The starting design, a nanobody, sat against a putative chitinase from Sphingomonadaceae with all three CDR loops engaged. Binding is described here from computed structures and outcomes, so experiments might tell a different story.

Target sequence: MDVRALQTAVGAKPDGVFGPVSFAALFQRCGASADRAAALAATAARYFAPYGIMDSPLRLAHFLGQVIHESGGFHYMEEIWGPTPAQQRYEGRADLGNSQPGDGKRYKGRGPIQITGRSNYRAYGQRLGIDLEGNPALAADPAIGLRIALEFWKMNGLNALADKDDVEGITHRINGGVNGLADRKAQLAKLKGWMR

Starting nanobody: QVQLVESGGGLVQAGGSLRLSCAASGSNFSIFIAGWYRQAPGKQRELVAAISSLGNTGYADSVKGRFTISRDNAKNTVYLQMNSLKPGDTAVYYCNLERIGGSGFTEYWGQGTQVTVSS

Modelled complex:
């Protein structure tokens, strides 16, 4: 990846070191507030390279395009609880680990990939070394949510699909269909334009 | 964009066994919760068993200890082993894939396979 060219494209100093300042500029150019961009940048500077996200401009563009879509522009929200008919199906589901009364709401979808269910909170918590089962609200934290998204990306082999420029395949892996595909393609196209 | 095809239903005597299979076409089988539902005549469709993408299982009380759900992600297939069948297990059995979370709720249904348990 041409790091200096990317730094210039996002309005960072082109010093060849894509650190937290460069990532903050990147996230702000993607639409994050200054405070949100700073929180995300520290995590990106630490974890994007070990997850292979910085190995190519194509991988970075695909990862960010999906995260922008899934987070509603970096809000990393949690489900609004009704409950809806779909949310009513969370309670008492042993396959989700929701064995205790109230677990359906307690372990509702959070973060960019909307992890849902006690068992998923435990599994991602174990992978990240963070007690998400005991502290489920942390899954909505921007930095932790970004780490969960990176782990999901790795577990689902999405770098390989990004290398093939397969935005539709990645979308299928994320949501099981083509929901939001037009927006994901639009985000990807914009990001590709910066990362030439 | 997922199609589900059930197989393995049929007529069996009480106390017998059947194994249902559900083959999924399309990609991303591994991200779904796979499940089996059943609907007896005049009754609402009910969850029988489910298996999460992580392998966690859940069963209806009426089938615990008799039915086993499993999945083979390499074959895009979910199975229901049904042992010690009772006449009350007679129903149309439906395969289901569901994605909870992500960009919303997505689910797919098979056409169903008849299981008839004679006394």
């Amino acid at each position: 990846m041409d790091v200096r060219a990317l730094q210039t494209a996002v309005g960072a100093k082109p010093d060849g070191v894509f650190g937290p300042v460069s990532f903050a500029a990147l996230f702000q150019r993607c639409g994050a507030s200054a405070d949100r961009a700073a929180a995300l940048a520290a995590t990106a500077a630490r974890y994007f390279a070990p997850y292979g996200i910085m190995d190519s401009p194509l991988r970075l563009a695909h990862f960010l395009g999906q995260v922008i879509h899934e987070s509603g522009g970096f809000h990393y929200m949690e489900e609004i609880w009704g409950p809806t008919p779909a949310q009513q199906r969370y309670e008492g589901r042993a396959d989700l680990g929701n064995s205790q009364p109230g677990d359906g709401k307690r372990y509702k979808g959070r973060g960019p990939i909307q992890i849902t269910g006690r068992s998923n909170y435990r599994a991602y918590g174990q992978r990240l070394g963070i007690d998400l089962e005991g502290n489920p609200a942390l899954a909505a934290d921007p930095a932790i949510g970004l780490r969960i998204a990176l782990e999901f990306w790795k577990m689902n082999g999405l770098n390989a699909l990004a290398d093939k420029d397969d935005v539709e395949g990645i979308t299928h892996r994320i949501n099981g269909g083509v929901n939001g595909l037009a927006d994901r393609k639009a985000q990807l196209a914009k990001l590709k334009g910066w990362m030439r | 964009q997922v199609q589900l095809v059930e197989s393995g239903g049929g007529l069996v005597q009480a106390g017998g066994s059947l194994r249902l299979s559900c083959a999924a076409s399309g990609s991303n089988f591994s991200i779904f919760i796979a499940g089996w539902y059943r609907q007896a005549p005049g009754k609402q469709r009910e969850l029988v068993a489910a298996i999460s993408s992580l392998g966690n299982t859940g069963y209806a009380d009426s089938v615990k200890g008799r039915f086993t759900i499993s999945r083979d992600n390499a074959k895009n297939t979910v199975y229901l082993q049904m042992n010690s069948l009772k006449p009350g297990d007679t129903a149309v059995y439906y395969c289901n894939l569901e994605r909870i979370g992500g960009s919303g709720f997505t689910e797919y249904w098979g056409q169903g396979t008849q299981v008839t348990v004679s006394s």

Residues are numbered sequentially along each chain, not by an antibody scheme. CDR1 rested on the target's H172, R173 and G176, and CDR2 on D95, S119 and N120. CDR3 reached between them, with the binder's I100 against the target's Y90 and T116, and its E98 forming salt bridges to R89 and R93. Each trial altered the parent sequence, meaning the best design so far.

Trial 1 made the substitution F105L in CDR3, where phenylalanine had rested on the target's A86. Computed binding went down. No reliable pose emerged, and the old contact alone does not explain why.

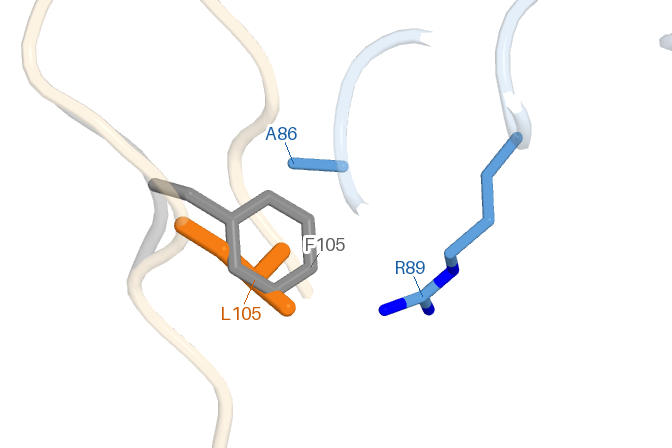
F105L beside the target's A86 and R89, with the old side chain in gray, the new one in orange and target residues in blue. Throughout, dashed lines are the polar contacts of just the one model drawn; the text goes by what most predictions agree on, which may be fewer bonds.

Trial 2 tested G102K, at a CDR3 glycine whose backbone hydrogen-bonded to that of the target's I113. The variant ranked worse and could not be placed with confidence. A backbone lying this close to the target may leave little room for lysine.

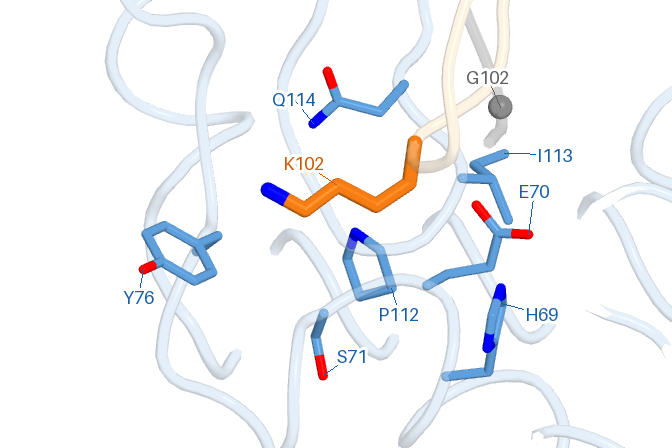
G102K near the target's E70, I113 and Q114.

In trial 3, A50R replaced a CDR2 alanine that touched the target's D95. Predicted affinity was higher, and this became the parent sequence. The arginine lay against the target's R93 and D95, forming a salt bridge with the latter. That pairing probably outweighed both the like charge of R93 and hydrogen bonds lost elsewhere, including the one from the binder's G102 to I113.

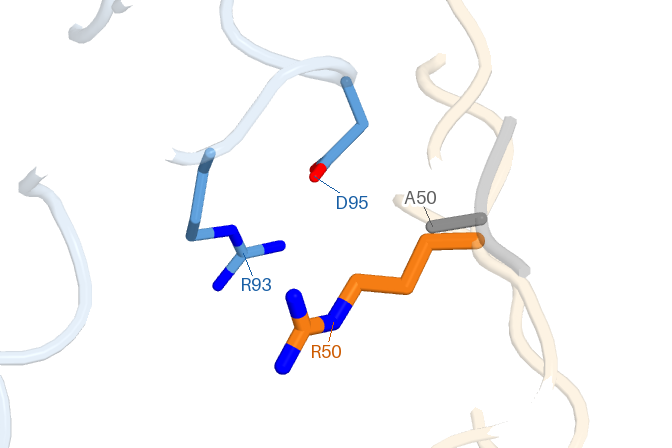
A50R with the target's R93 and D95.

Trial 4 introduced S27D in CDR1, where serine now touched the target's G176 and hydrogen-bonded to its backbone. Computed binding was essentially unchanged, so the parent sequence stayed. The aspartate formed a salt bridge and a backbone hydrogen bond with the target's R173 instead, apparently an even trade.

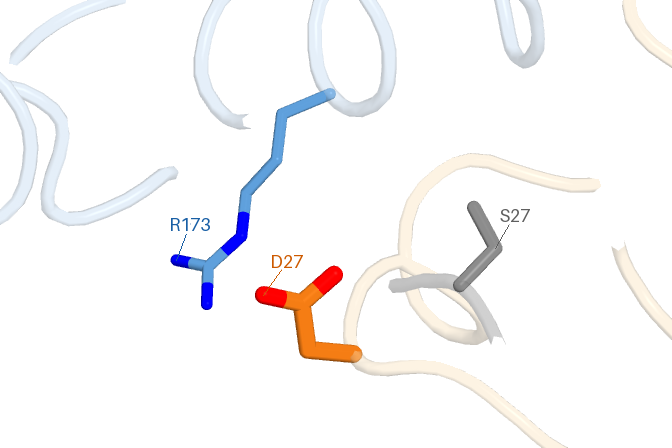
S27D near the target's R173, with the old binder overlaid on the new pose.

Trial 5 combined I33S, R50N, I100Y and G101A. The binder's R50 held the D95 salt bridge and I100 leaned on the target's Y90, L96 and T116, while I33 and G101 only grazed the surface. The variant badly underperformed in silico, with no dependable pose. Losing the bridge or crowding CDR3 could be responsible, but the effects cannot be separated.

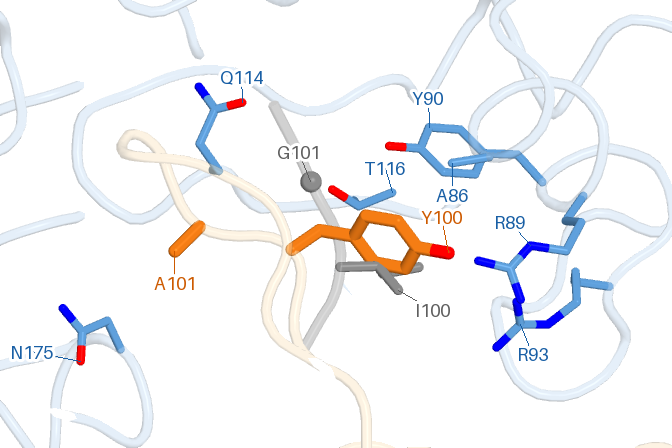
I100Y and G101A among the target's Y90, R93, Q114 and T116.

Trial 6 made N56R in CDR2, replacing an asparagine that touched the target's D95 and hydrogen-bonded to S119. The modelled interaction got weaker. Arginine kept both contacts and added a hydrogen bond to the backbone of the target's A94, but it also approached R122. Repulsion between those positive charges may have outweighed the gain.

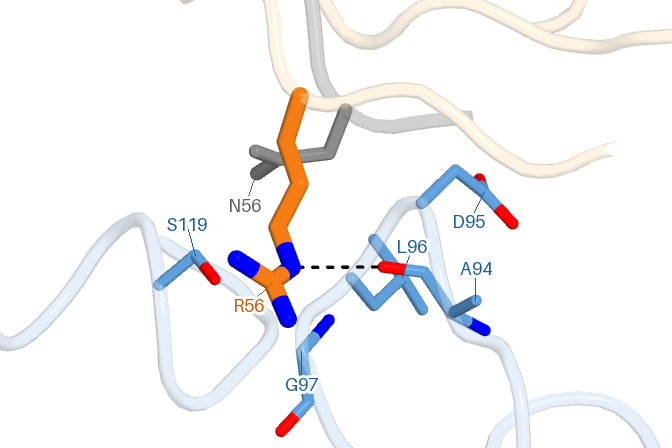
N56R alongside the target's A94, D95 and S119.

Trial 7 brought together S53T, N56I, I100V and G104Q. The binder's S53 and G104 had no steady contacts, N56 met D95 and S119, and I100 lay on Y90, L96 and T116. This combination ranked better and became the parent sequence. I56 stayed against D95 without the S119 hydrogen bond, V100 kept Y90 and T116, and T53 and Q104 brushed the target's N120 and N179, respectively. No single substitution can take the credit, and the contacts offer no clear explanation.

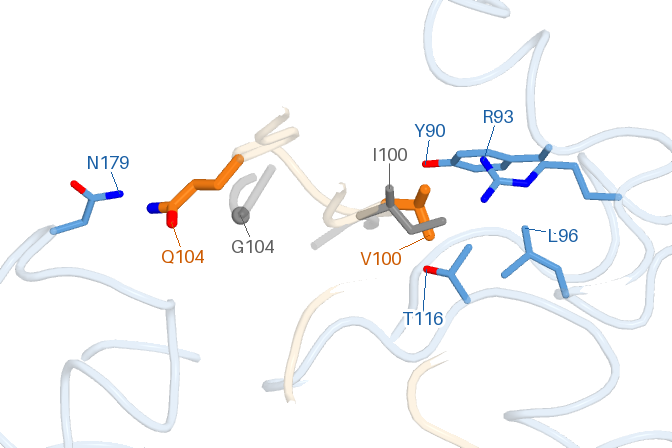
I100V and G104Q with the target's Y90, T116 and N179.

Trial 8 tried V100H, at the valine resting on the target's Y90 and T116. Predicted affinity was much lower, and no trustworthy pose was found. Since isoleucine and valine both fitted here, the site probably prefers a branched, nonpolar side chain to a polar ring.

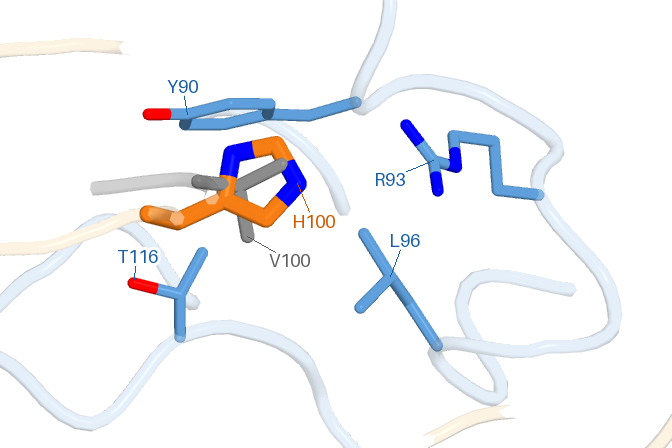
V100H near the target's Y90 and T116, with the variant overlaid on the earlier pose.

In trial 9, G101W replaced a CDR3 glycine whose backbone now hydrogen-bonded to the target's Y90. Computed binding went down sharply. Tryptophan made contacts with the target's I113, Q114, I115, F152 and I174, but the pose shifted and CDR1 lost contacts with F152, N175 and G176. Making room for the ring seems to have cost more than its own contacts returned.

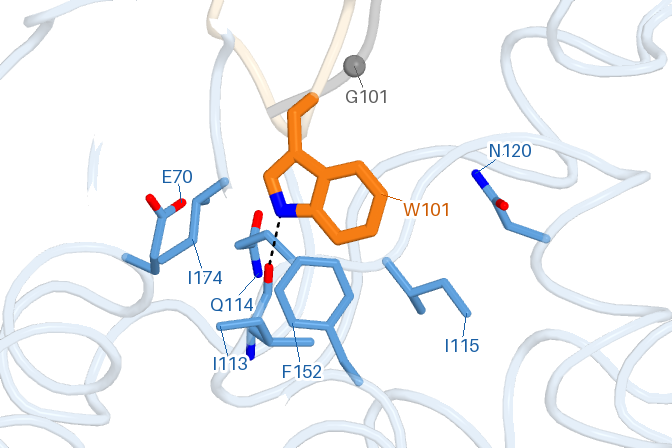
G101W among the target's I113, Q114, F152 and I174, with the old binder overlaid on the new pose.

Trial 10 tested G102I next door, where the glycine backbone hydrogen-bonded to the target's E79 and Q114. The variant ranked far worse. Isoleucine touched Q114, but both backbone bonds were gone. As with lysine earlier, a side chain here probably disturbed the loop's close fit.

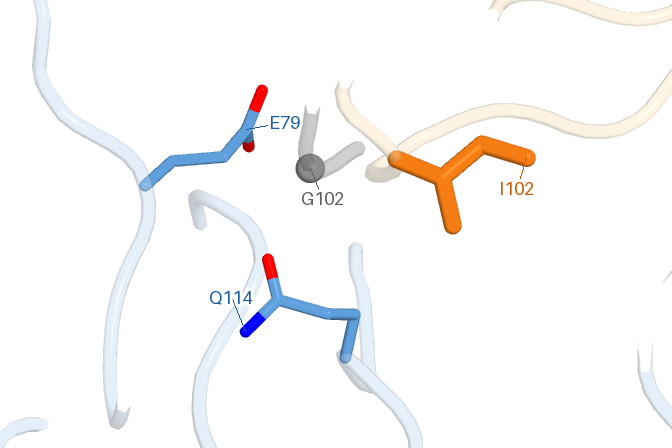
G102I beside the target's E79 and Q114.

Trial 11 combined S52T, E98K, G101R and G102Y. The binder's S52 touched D95, E98 formed a salt bridge with R93, and the glycines bonded through their backbones to Y90, E79 and Q114. The modelled interaction got much weaker, leaving no credible pose. Reversing the charge opposite R93 and enlarging the glycines are both plausible causes.

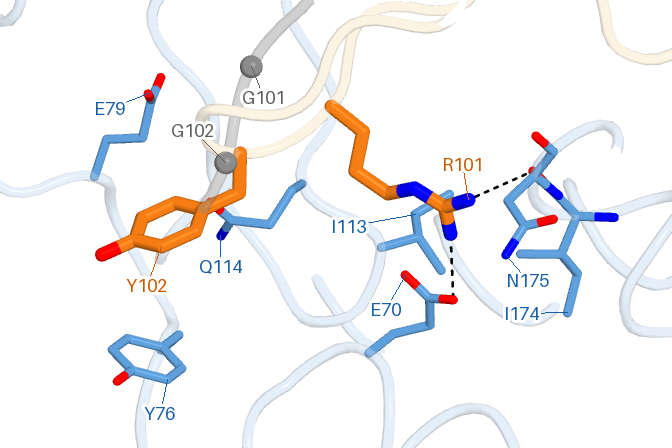
G101R and G102Y near the target's E70, E79, I113 and Q114.

Trial 12 made F105Q, at a phenylalanine that by now only skimmed the target's R89. It outperformed the parent sequence in silico and replaced it. Glutamine itself made just glancing contact with the target's A86 and Y90. However, the neighboring Q104 gained a hydrogen bond to the target's E70 and settled against Q114, while G102 lost its bond to Q114. The benefit may therefore have come indirectly, through an adjustment of the loop.

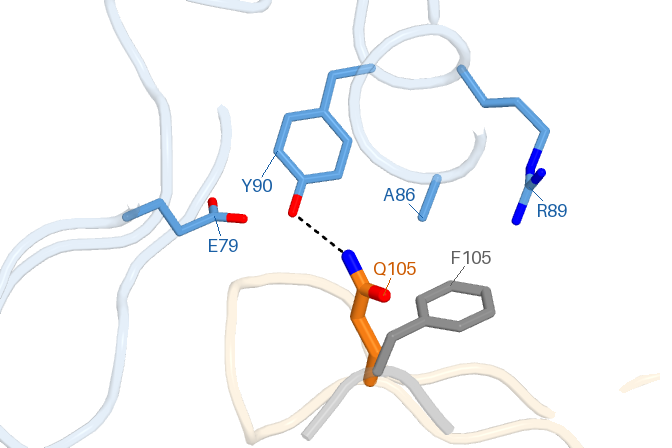
F105Q with the target's A86, R89 and Y90.

Trial 13 introduced R50K, T57L, G102V and Q104I. The binder's R50 paired with D95, T57 grazed A94 and D95, G102 bonded to E79, and Q104 engaged E70 and Q114. Predicted affinity was far lower, and the pose was uncertain. Lysine preserved the charge at position 50, but valine displaced a sensitive glycine and isoleucine could not supply glutamine's hydrogen bond, so several causes are possible.

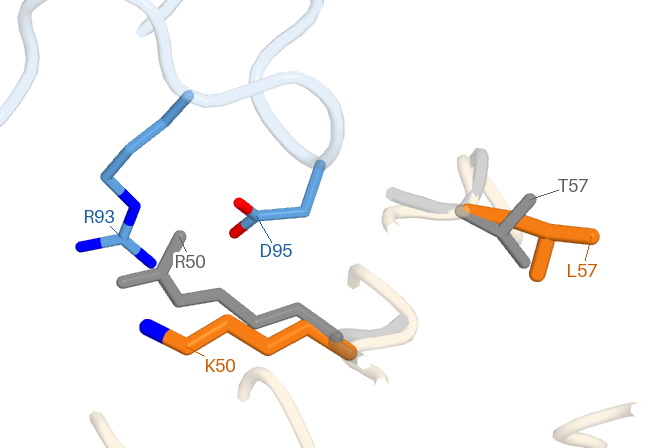
R50K and T57L near the target's R93 and D95.

Trial 14 joined S30R, I31L, G58P and G101V. The binder's S30 and G58 made only faint contact, I31 rested on R173 and N175, and G101 bonded to Y90. Computed binding went down steeply. The pose shifted, separating the binder's S27 from G176 and L54 from N120, and R30 sat near the like-charged R173 of the target. The shift recalls G101W, though valine cannot be blamed alone.

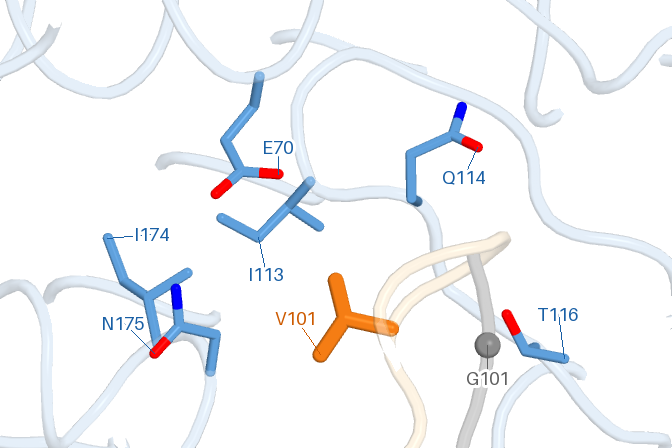
G101V among the target's I113, Q114, T116 and N175, with the old binder overlaid on the new pose.

Trial 15 combined I33T, L54Y, E98D and G101R. The binder's I33 lightly touched the patch around D95, L54 lay on S119, N120 and A123, E98 paired with R93, and G101 bonded to Y90. The variant ranked much worse and yielded no convincing pose. That fits the other replacements of G101, although the shorter acid or the bulkier tyrosine may also have contributed.

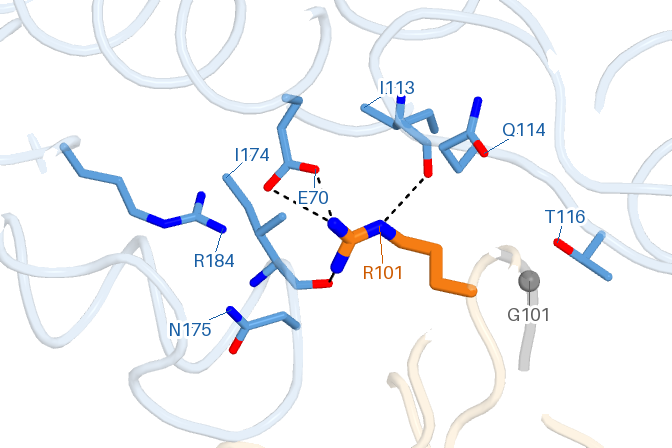
G101R near the target's E70, Q114, I174 and N175.

The best design overall came from trial 12 and carried A50R, S53T, N56I, I100V, G104Q and F105Q. It ranked far better than the start, with a moderately confident predicted interface.

Final nanobody: QVQLVESGGGLVQAGGSLRLSCAASGSNFSIFIAGWYRQAPGKQRELVARISTLGITGYADSVKGRFTISRDNAKNTVYLQMNSLKPGDTAVYYCNLERVGGSQQTEYWGQGTQVTVSS

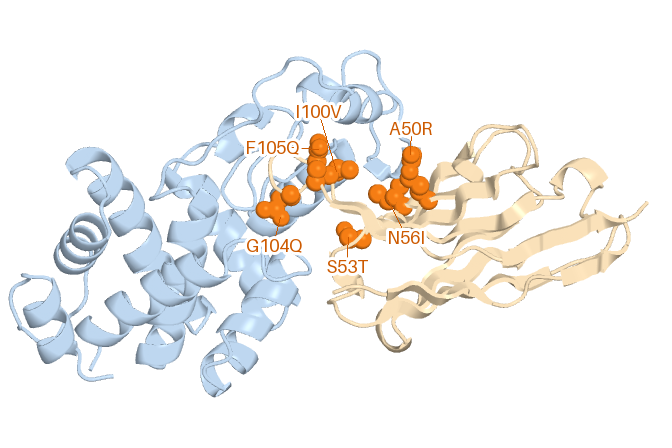
The final complex, with the target in pale blue, the binder in pale orange and side chains that differ from the start as orange spheres.

For this target, the predictions favor arginine at binder position 50 facing D95, with E98 pairing with the adjacent R93. In CDR3, they favor a compact, branched nonpolar residue at 100 against the target's Y90 and T116, then glycines at 101 and 102 whose backbones can reach Y90 and E79. Glutamine at 104 offers a hydrogen bond to the target's E70, and glutamine at 105 appears to support it. Around this core, the binder's nonpolar L54 and I56 cover the target's N120 and D95, while I31 and F32 cover R173 and G176, though their individual contributions were not isolated.

The predictions argue against rings at 100, arginine at 56 near the target's R122, and above all side chains at 101 or 102, even ones that make new contacts of their own.